Student: The target is the regulatory protein RecX from Actinomycetota.

Target sequence: MSDDAYEAALRALHHRDRTELEIEEQLRARGFSDDDCSRALETLRRTGLVDDERFARSRASSLSERGAGNTLIRARLAEAGVASDLVDGALDAVEEEVARARRIVERRGASPKTARYLYGKGFSDEAIRTVIAEDDSGELG

Starting minibinder: QSNLTPQEEAERLFHLLKEGFEQNGLEASDLELAMIAYDLVKAGGSANSSVVAVVLKKEKEKAAQ

Folding the sequences together gives this model.
């Protein structure tokens, strides 16, 4: 059994990218002291092996590609311990929520069923109302 | 003057390996290089050019096969 917090963190990162909070939680769950955790995280930060901004951008991009709206993306990043300014930065890098919602409405039609679908995918109320109203009003004509 | 801890030694070796891989056109992720560096320091290796040269030689031989 390894007694080295840094090695344990490297193994956790081997499975997938992680936030500082996620690494800290795993190290504490294994019984490492606060000093051991801090020392490991310091090196991980300095080397870029842990980078909450990189994590946020990658996770937001992946969730967006799988059809998640911004409300869900914010919740998932917050659960992982990503600071709100980094969450904002990650969302700025993905396609605008309204544009993503609009493509879904174009495929599925502007209906209460589609609005419920968008809500279930975590799209904001404002984005849903916008794209349903646009299609219903016949914006182009 | 304090000596480097194993973790600090591994960090130094990581940077040296990263530079060496880049200069030699070898590909490895930062995590892979960090794990190699840590394993070498744990086995008694030091962060120096001789250790880097050994790693680079082995990786070049692997890439040629």
């Amino acid at each position: 059994m390894s007694d080295d917090a840094y090695e344990a963190a490297l193994r956790a990162l081997h499975h997938r990218d992680r936030t500082e909070l996620e690494i800290e939680e795993q190290l504490r769950a294994r019984g490492f002291s606060d000093d051991d955790c801090s020392r490991a995280l310091e090196t991980l930060r300095r080397t870029g092996l842990v980078d909450d901004e990189r994590f946020a951008r990658s996770r937001a991009s992946s969730l967006s590609e799988r059809g998640a709206g911004n409300t869900l993306i914010r919740a998932r990043l917050a659960e992982a311990g990503v600071a709100s300014d980094l969450v904002d930065g990650a969302l700025d890098a993905v396609e605008e929520e309204v544009a993503r919602a609009r493509r879904i409405v174009e495929r599925r039609g502007a209906s209460p069923k589609t609005a419920r679908y968008l809500y279930g995918k975590g799209f904001s109320d404002e984005a849903i109302r916008t794209v349903i109203a646009e299609d219903d009003s016949g914006e182009l004509g | 003057q304090s000596n480097l801890t194993p973790q600090e030694e591994a960090e130094r070796l990581f940077h040296l390996l990263k530079e060496g891989f880049e200069q030699n056109g070898l590909e490895a992720s930062d995590l892979e290089l960090a794990m190699i560096a840590y394993d070498l320091v744990k086995a008694g290796g030091s962060a120096n050019s001789s250790v880097v040269a050994v790693v680079l030689k082995k990786e070049k031989e692997k890439a040629a096969q």

Tutor: All structures and binding effects here are computed estimates, and none has been tested experimentally.

Student: The first trial pairs Glu11Gln with Leu31Phe in the binder. What happens?

Tutor: Predicted affinity decreases sharply, so the starting sequence remains the working design. Glu11, on the binder's first helix, forms a salt bridge with target Arg46 and rests against Thr43 and Thr47. Leu31, on the second helix, meets target Leu13 and His14. Glutamine removes a charge and phenylalanine adds bulk, but the variant has no reliable modeled placement, and either substitution could be responsible.

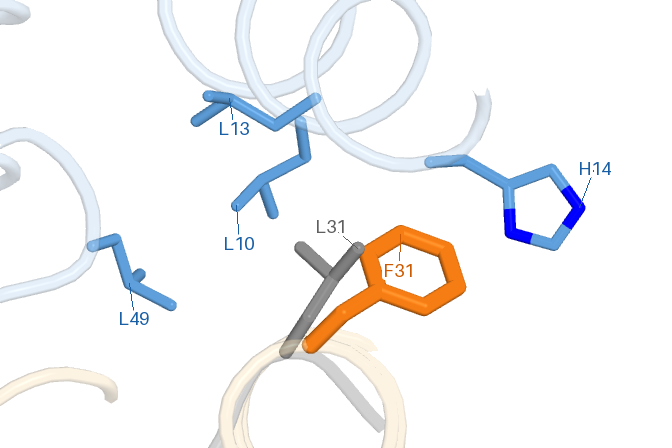
Leu31Phe near target Leu10, Leu13, His14 and Leu49, with the old side chain gray, the new one orange and target residues blue. Each close-up shows one of several predicted models, with close polar atoms joined by dashes; some don't hold up in repeat predictions, and the text doesn't count them.

Student: What does Gln7Met do?

Tutor: It ranks better and becomes the working design. In the binder's first helix, Gln7 touches target Tyr6 and Thr43 and hydrogen bonds to Thr43 and the Arg39 backbone. Methionine gives up those bonds and lies against Tyr6, Arg39 and Thr43. Binder Tyr38 also gains a hydrogen bond to the backbone of target Asp3. A flexible, nonpolar chain may suit the Tyr6 ring and its neighbors better than an amide, which must shed water to bind.

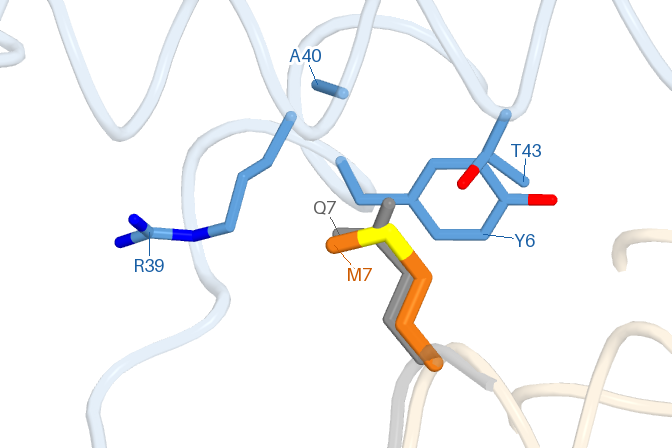
Gln7Met with target Tyr6, Arg39, Ala40 and Thr43.

Student: How does Ala34Met fare?

Tutor: It underperforms in silico and is dropped. Ala34, on the binder's second helix, touches target Leu49, while methionine also reaches Tyr6, Leu10 and Thr47. Elsewhere, binder Met7 loses target Thr43, Tyr38 trades its hydrogen bond to Asp3 for one to Asp4, and binder Lys42 gains a salt bridge with Asp4. The longer side chain may shift the binder out of its better fit, despite touching more of the target.

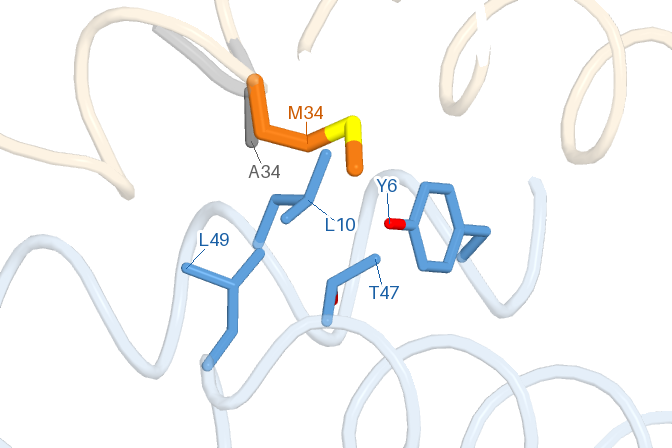
Ala34Met among target Tyr6, Leu10, Thr47 and Leu49.

Student: And Met7Ala?

Tutor: The substitution is computed to be unfavorable, so Met7 stays. Alanine still touches target Tyr6 but no longer reaches Arg39 or Thr43, and binder Tyr38 loses its bond to the target's Asp3 backbone. Being nonpolar seems insufficient here without the length to span these residues.

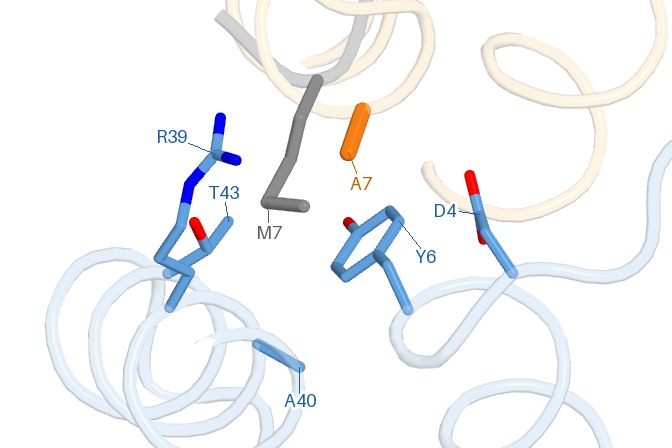
Met7Ala beside target Tyr6, Arg39, Ala40 and Thr43.

Student: What about Tyr38Gly?

Tutor: It ranks far lower and is discarded. Tyr38, on the binder's second helix, lies against target Asp3, Tyr6, Glu7 and Leu10 and hydrogen bonds to the Asp3 backbone. With glycine, the model cannot place the binder convincingly. Losing the broad ring and its hydroxyl probably costs a major anchor, and glycine's flexibility may also weaken the helix.

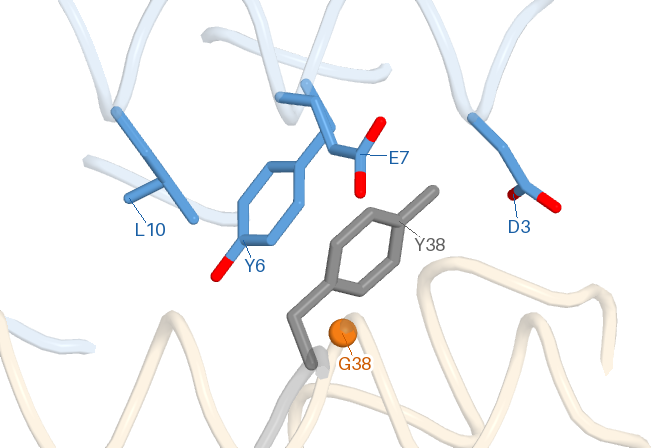
Tyr38Gly with target Asp3, Tyr6, Glu7 and Leu10.

Student: What is the result of Glu11Phe?

Tutor: Predicted affinity falls steeply, and the working design keeps Glu11. Phenylalanine offers nonpolar surface for target Thr43 and Thr47, but it cannot form the salt bridge to Arg46, and no trustworthy binding arrangement emerges. The lost charge, the bulky ring or both could explain it.

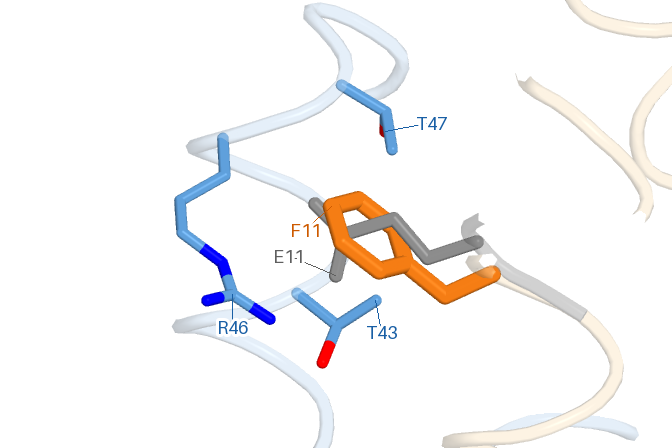
Glu11Phe near target Thr43, Arg46 and Thr47.

Student: How does Met7Tyr compare with the working design?

Tutor: It ranks about the same, so methionine is retained. Tyrosine keeps contact with target Tyr6 and Arg39, exchanges Thr43 for Ala40, and hydrogen bonds to the Tyr6 backbone. Binder Tyr38 switches its hydrogen bond from target Asp3 to Asp4. Position 7 apparently accepts different large side chains that cover this patch, and the added hydrogen bond brings no clear net benefit.

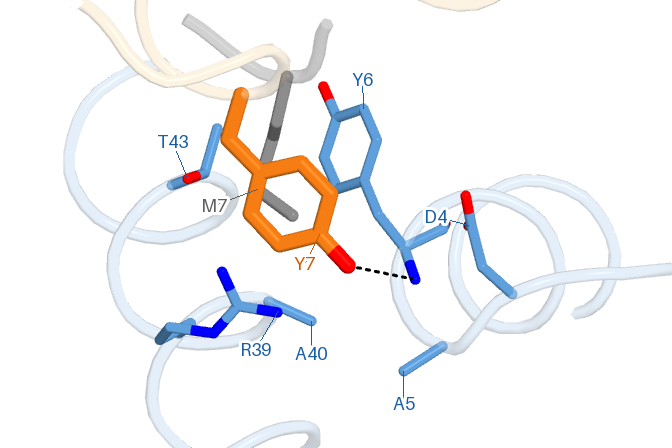
Met7Tyr with target Tyr6, Arg39, Ala40 and Thr43.

Student: What happens when His15Tyr and Val54Glu come together?

Tutor: The pair outperforms the working design in silico, and both are carried forward. His15, on the binder's first helix, only grazes target Thr47. Tyrosine settles against it and hydrogen bonds to the Arg46 backbone, which its longer reach plausibly allows. Position 54, on the third helix, has no lasting target contact as either valine or glutamate. The contacts point toward Tyr15, but Glu54 could matter through overall charge or the binder's fold, and this trial cannot separate them.

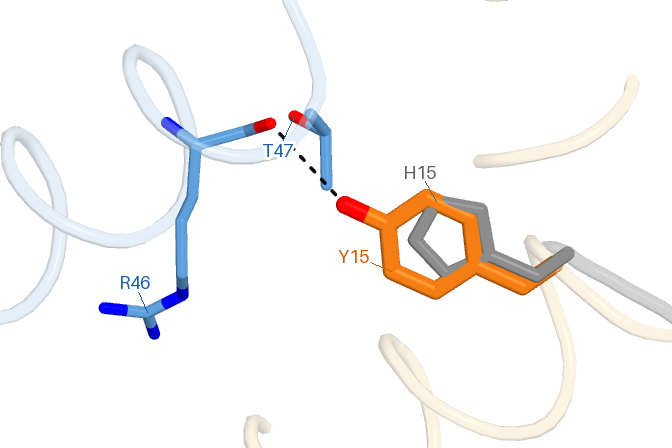
His15Tyr beside target Arg46 and Thr47.

Student: How does Glu11Asn do?

Tutor: It ranks far worse and is set aside. Asparagine is polar, but shorter than glutamate and neutral, so it cannot reproduce the salt bridge to target Arg46. The binder's placement becomes uncertain. Since a small side chain fares poorly too, bulk alone is unlikely to explain this position's sensitivity.

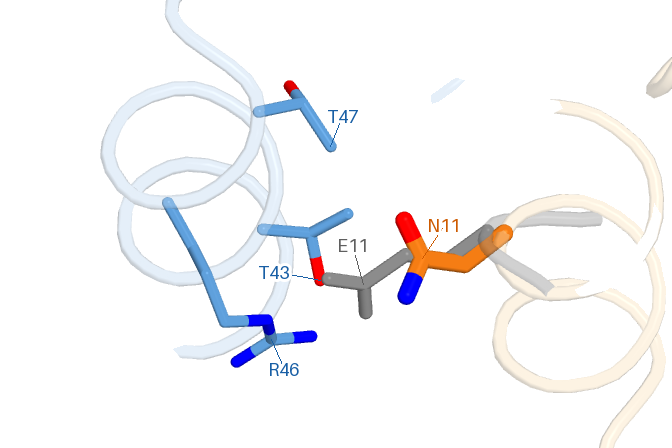
Glu11Asn near target Thr43, Arg46 and Thr47.

Student: And Glu11Pro?

Tutor: This is computed to be strongly unfavorable, leaving the working design unchanged. Proline removes the charge facing target Arg46, and the model finds no dependable complex. It also lacks the backbone NH needed for helical hydrogen bonding, so distortion of the binder's first helix may add to the loss.

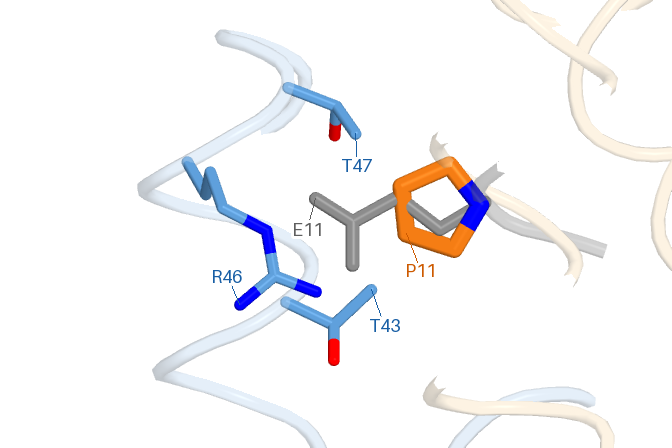
Glu11Pro with target Thr43, Arg46 and Thr47.

Student: What comes of combining Glu11Leu and Lys42Tyr?

Tutor: Predicted affinity decreases greatly, and neither is kept. Binder Glu11 pairs with target Arg46, while Lys42, on the binder's second helix, pairs with target Glu7. Both replacements are uncharged, so neither salt bridge can form, and the binding geometry is unresolved. The other Glu11 results suggest that leucine could account for the drop, leaving the importance of Lys42 unknown.

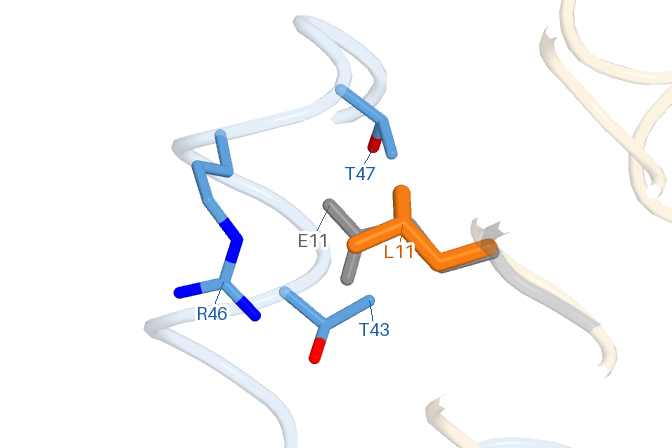
Glu11Leu near target Thr43, Arg46 and Thr47, with the variant overlaid on the earlier design's pose.

Student: What about Glu11Leu with Tyr38Ile?

Tutor: That combination underperforms by a wide margin in silico and is also dropped. Leucine again offers no charge to target Arg46. Isoleucine is hydrophobic, but lacks the flat ring that Tyr38 lays against target Tyr6, Glu7 and Leu10, and the hydroxyl for bonding to the Asp3 backbone. With both sites altered and no credible docked structure, the loss cannot be divided between them.

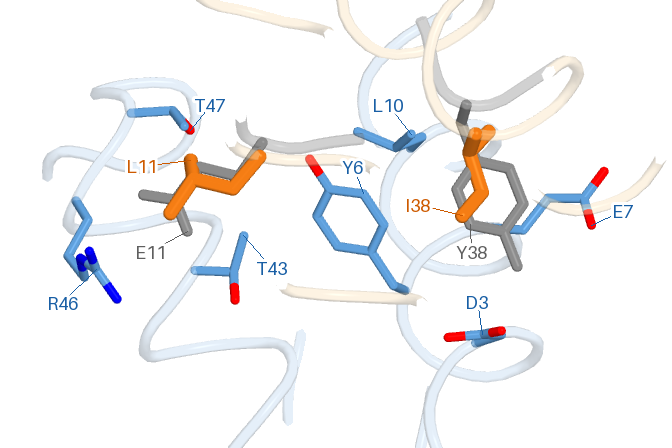
Tyr38Ile and Glu11Leu with target Asp3, Tyr6, Glu7, Leu10, Thr43, Arg46 and Thr47.

Student: How is Glu11His ranked?

Tutor: Far lower, so Glu11 remains. Histidine can form hydrogen bonds, but it is mostly neutral and would be positive if protonated. Neither form replaces a carboxylate beside target Arg46, which may be why the model again fails to settle on an interface.

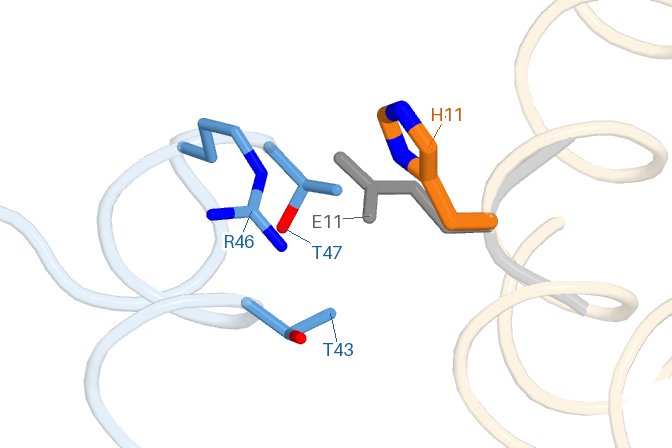
Glu11His beside target Thr43, Arg46 and Thr47, with the variant superimposed on the earlier design's pose.

Student: What does Met7Pro do?

Tutor: Predicted affinity decreases, and Met7 stays. In the current working design, methionine touches target Tyr6, Arg39, Ala40 and Thr43, whereas proline reaches only Tyr6. This resembles the alanine result and supports a need for length. Proline is often tolerated near the start of a helix, so lost contact may be explanation enough.

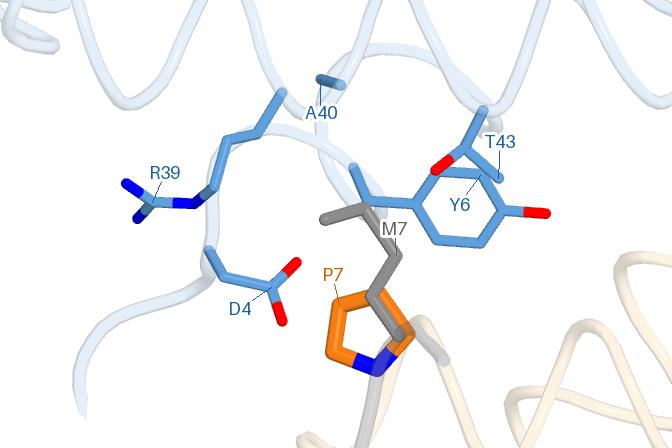
Met7Pro with target Tyr6, Arg39, Ala40 and Thr43.

Student: And Glu11Lys?

Tutor: It ranks much worse and is not adopted. Lysine has a long chain that could lie along target Thr43 and Thr47, but its positive tip would be expected to repel Arg46. No well-defined complex is predicted. Every replacement tried here lacks glutamate's negative charge, making the lost salt bridge the simplest shared explanation.

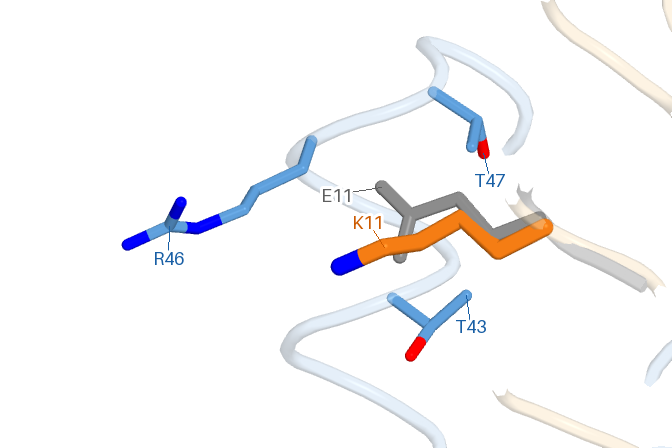
Glu11Lys near target Thr43, Arg46 and Thr47.

Student: What happens with Leu31Ile?

Tutor: Predicted affinity increases, and this becomes the working design. By now, binder Leu31 touches target Leu10, Leu13, His14 and Leu49, and isoleucine keeps all but Leu10. Elsewhere, binder Ala34 picks up Leu10 and binder Phe14 gains Leu49. Meanwhile, binder Glu11 loses contact with target Thr43, and Tyr15 loses its bond to the Arg46 backbone. Isoleucine is the same size as leucine but branches closer to the backbone, which may let the neighboring hydrophobic residues fit more snugly. Evidently the design can rank well without that Tyr15 hydrogen bond.

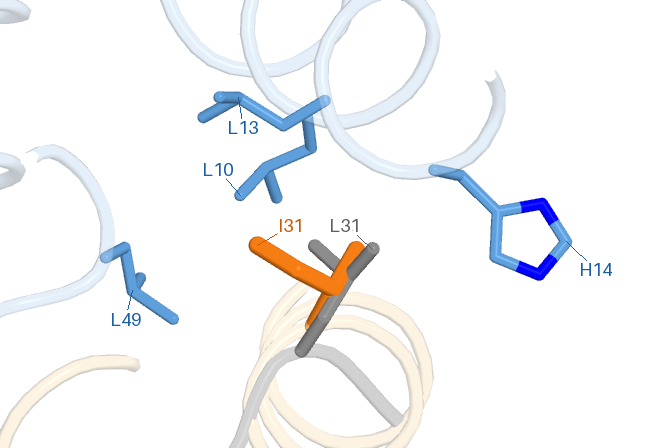
Leu31Ile among target Leu10, Leu13, His14 and Leu49.

Student: How do Tyr15Gln and Ala34Trp fare together?

Tutor: They are computed to be highly unfavorable, and the working design stands. Glutamine removes the ring resting on target Thr47, while tryptophan puts a very large ring where alanine fits against target Leu10 and Leu49. The binder's position can no longer be predicted reliably. Crowding at position 34 would agree with the methionine result, though Gln15 may also contribute.

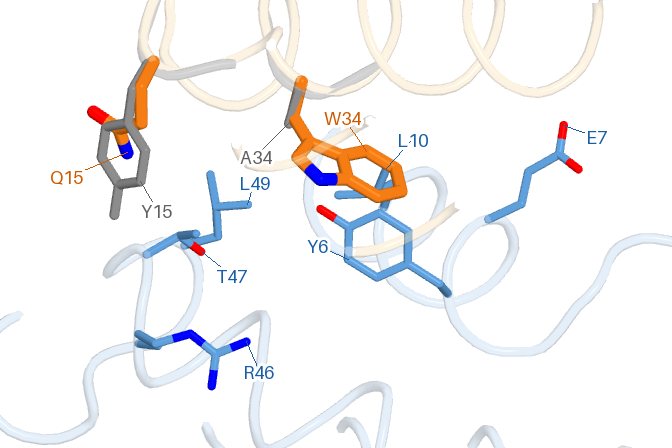
Ala34Trp and Tyr15Gln with target Tyr6, Glu7, Leu10, Arg46, Thr47 and Leu49, with the variant overlaid on the earlier design's pose.

Student: Which design is best overall?

Tutor: The one carrying Gln7Met, His15Tyr, Leu31Ile and Val54Glu. It ranks far better than the starting design, and its interface is predicted with confidence.

Final sequence: QSNLTPMEEAERLFYLLKEGFEQNGLEASDIELAMIAYDLVKAGGSANSSVVAEVLKKEKEKAAQ

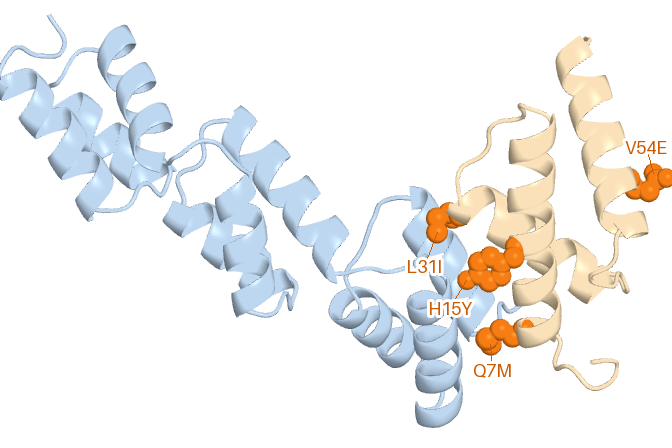
The final complex, with the target pale blue, the binder pale orange and side chains that differ from the start as orange spheres.

Student: So what does this target want from a binder?

Tutor: On the binder's first helix, the predictions favor glutamate at position 11, opposite target Arg46. Every replacement tried ranks far lower, although aspartate is untested. Position 7 favors a large, mostly nonpolar side chain against target Tyr6 and the surface around Thr43, with methionine and tyrosine about equal. Binder Phe14 covers target Thr47 and Leu49, and Tyr15 adds a ring against Thr47, though its benefit is never separated from that of Glu54.

On the second helix, the predictions favor isoleucine at 31 against target Leu13, His14 and Leu49, a small alanine at 34 against Leu10 and Leu49, and tyrosine at 38 across Asp4, Tyr6 and Glu7. Binder Met35 touches target Leu10 and His14, and Lys42 pairs with target Glu7, but neither is varied alone. Binder Asp39 also lies near Glu7, a possible repulsion that remains unexplored.

The predictions argue against removing the negative charge at 11, shortening the side chain at 7, enlarging the one at 34 or stripping away the one at 38. Overall, they favor a close hydrophobic fit around target Tyr6, Leu10 and Leu49, with an acidic partner for Arg46.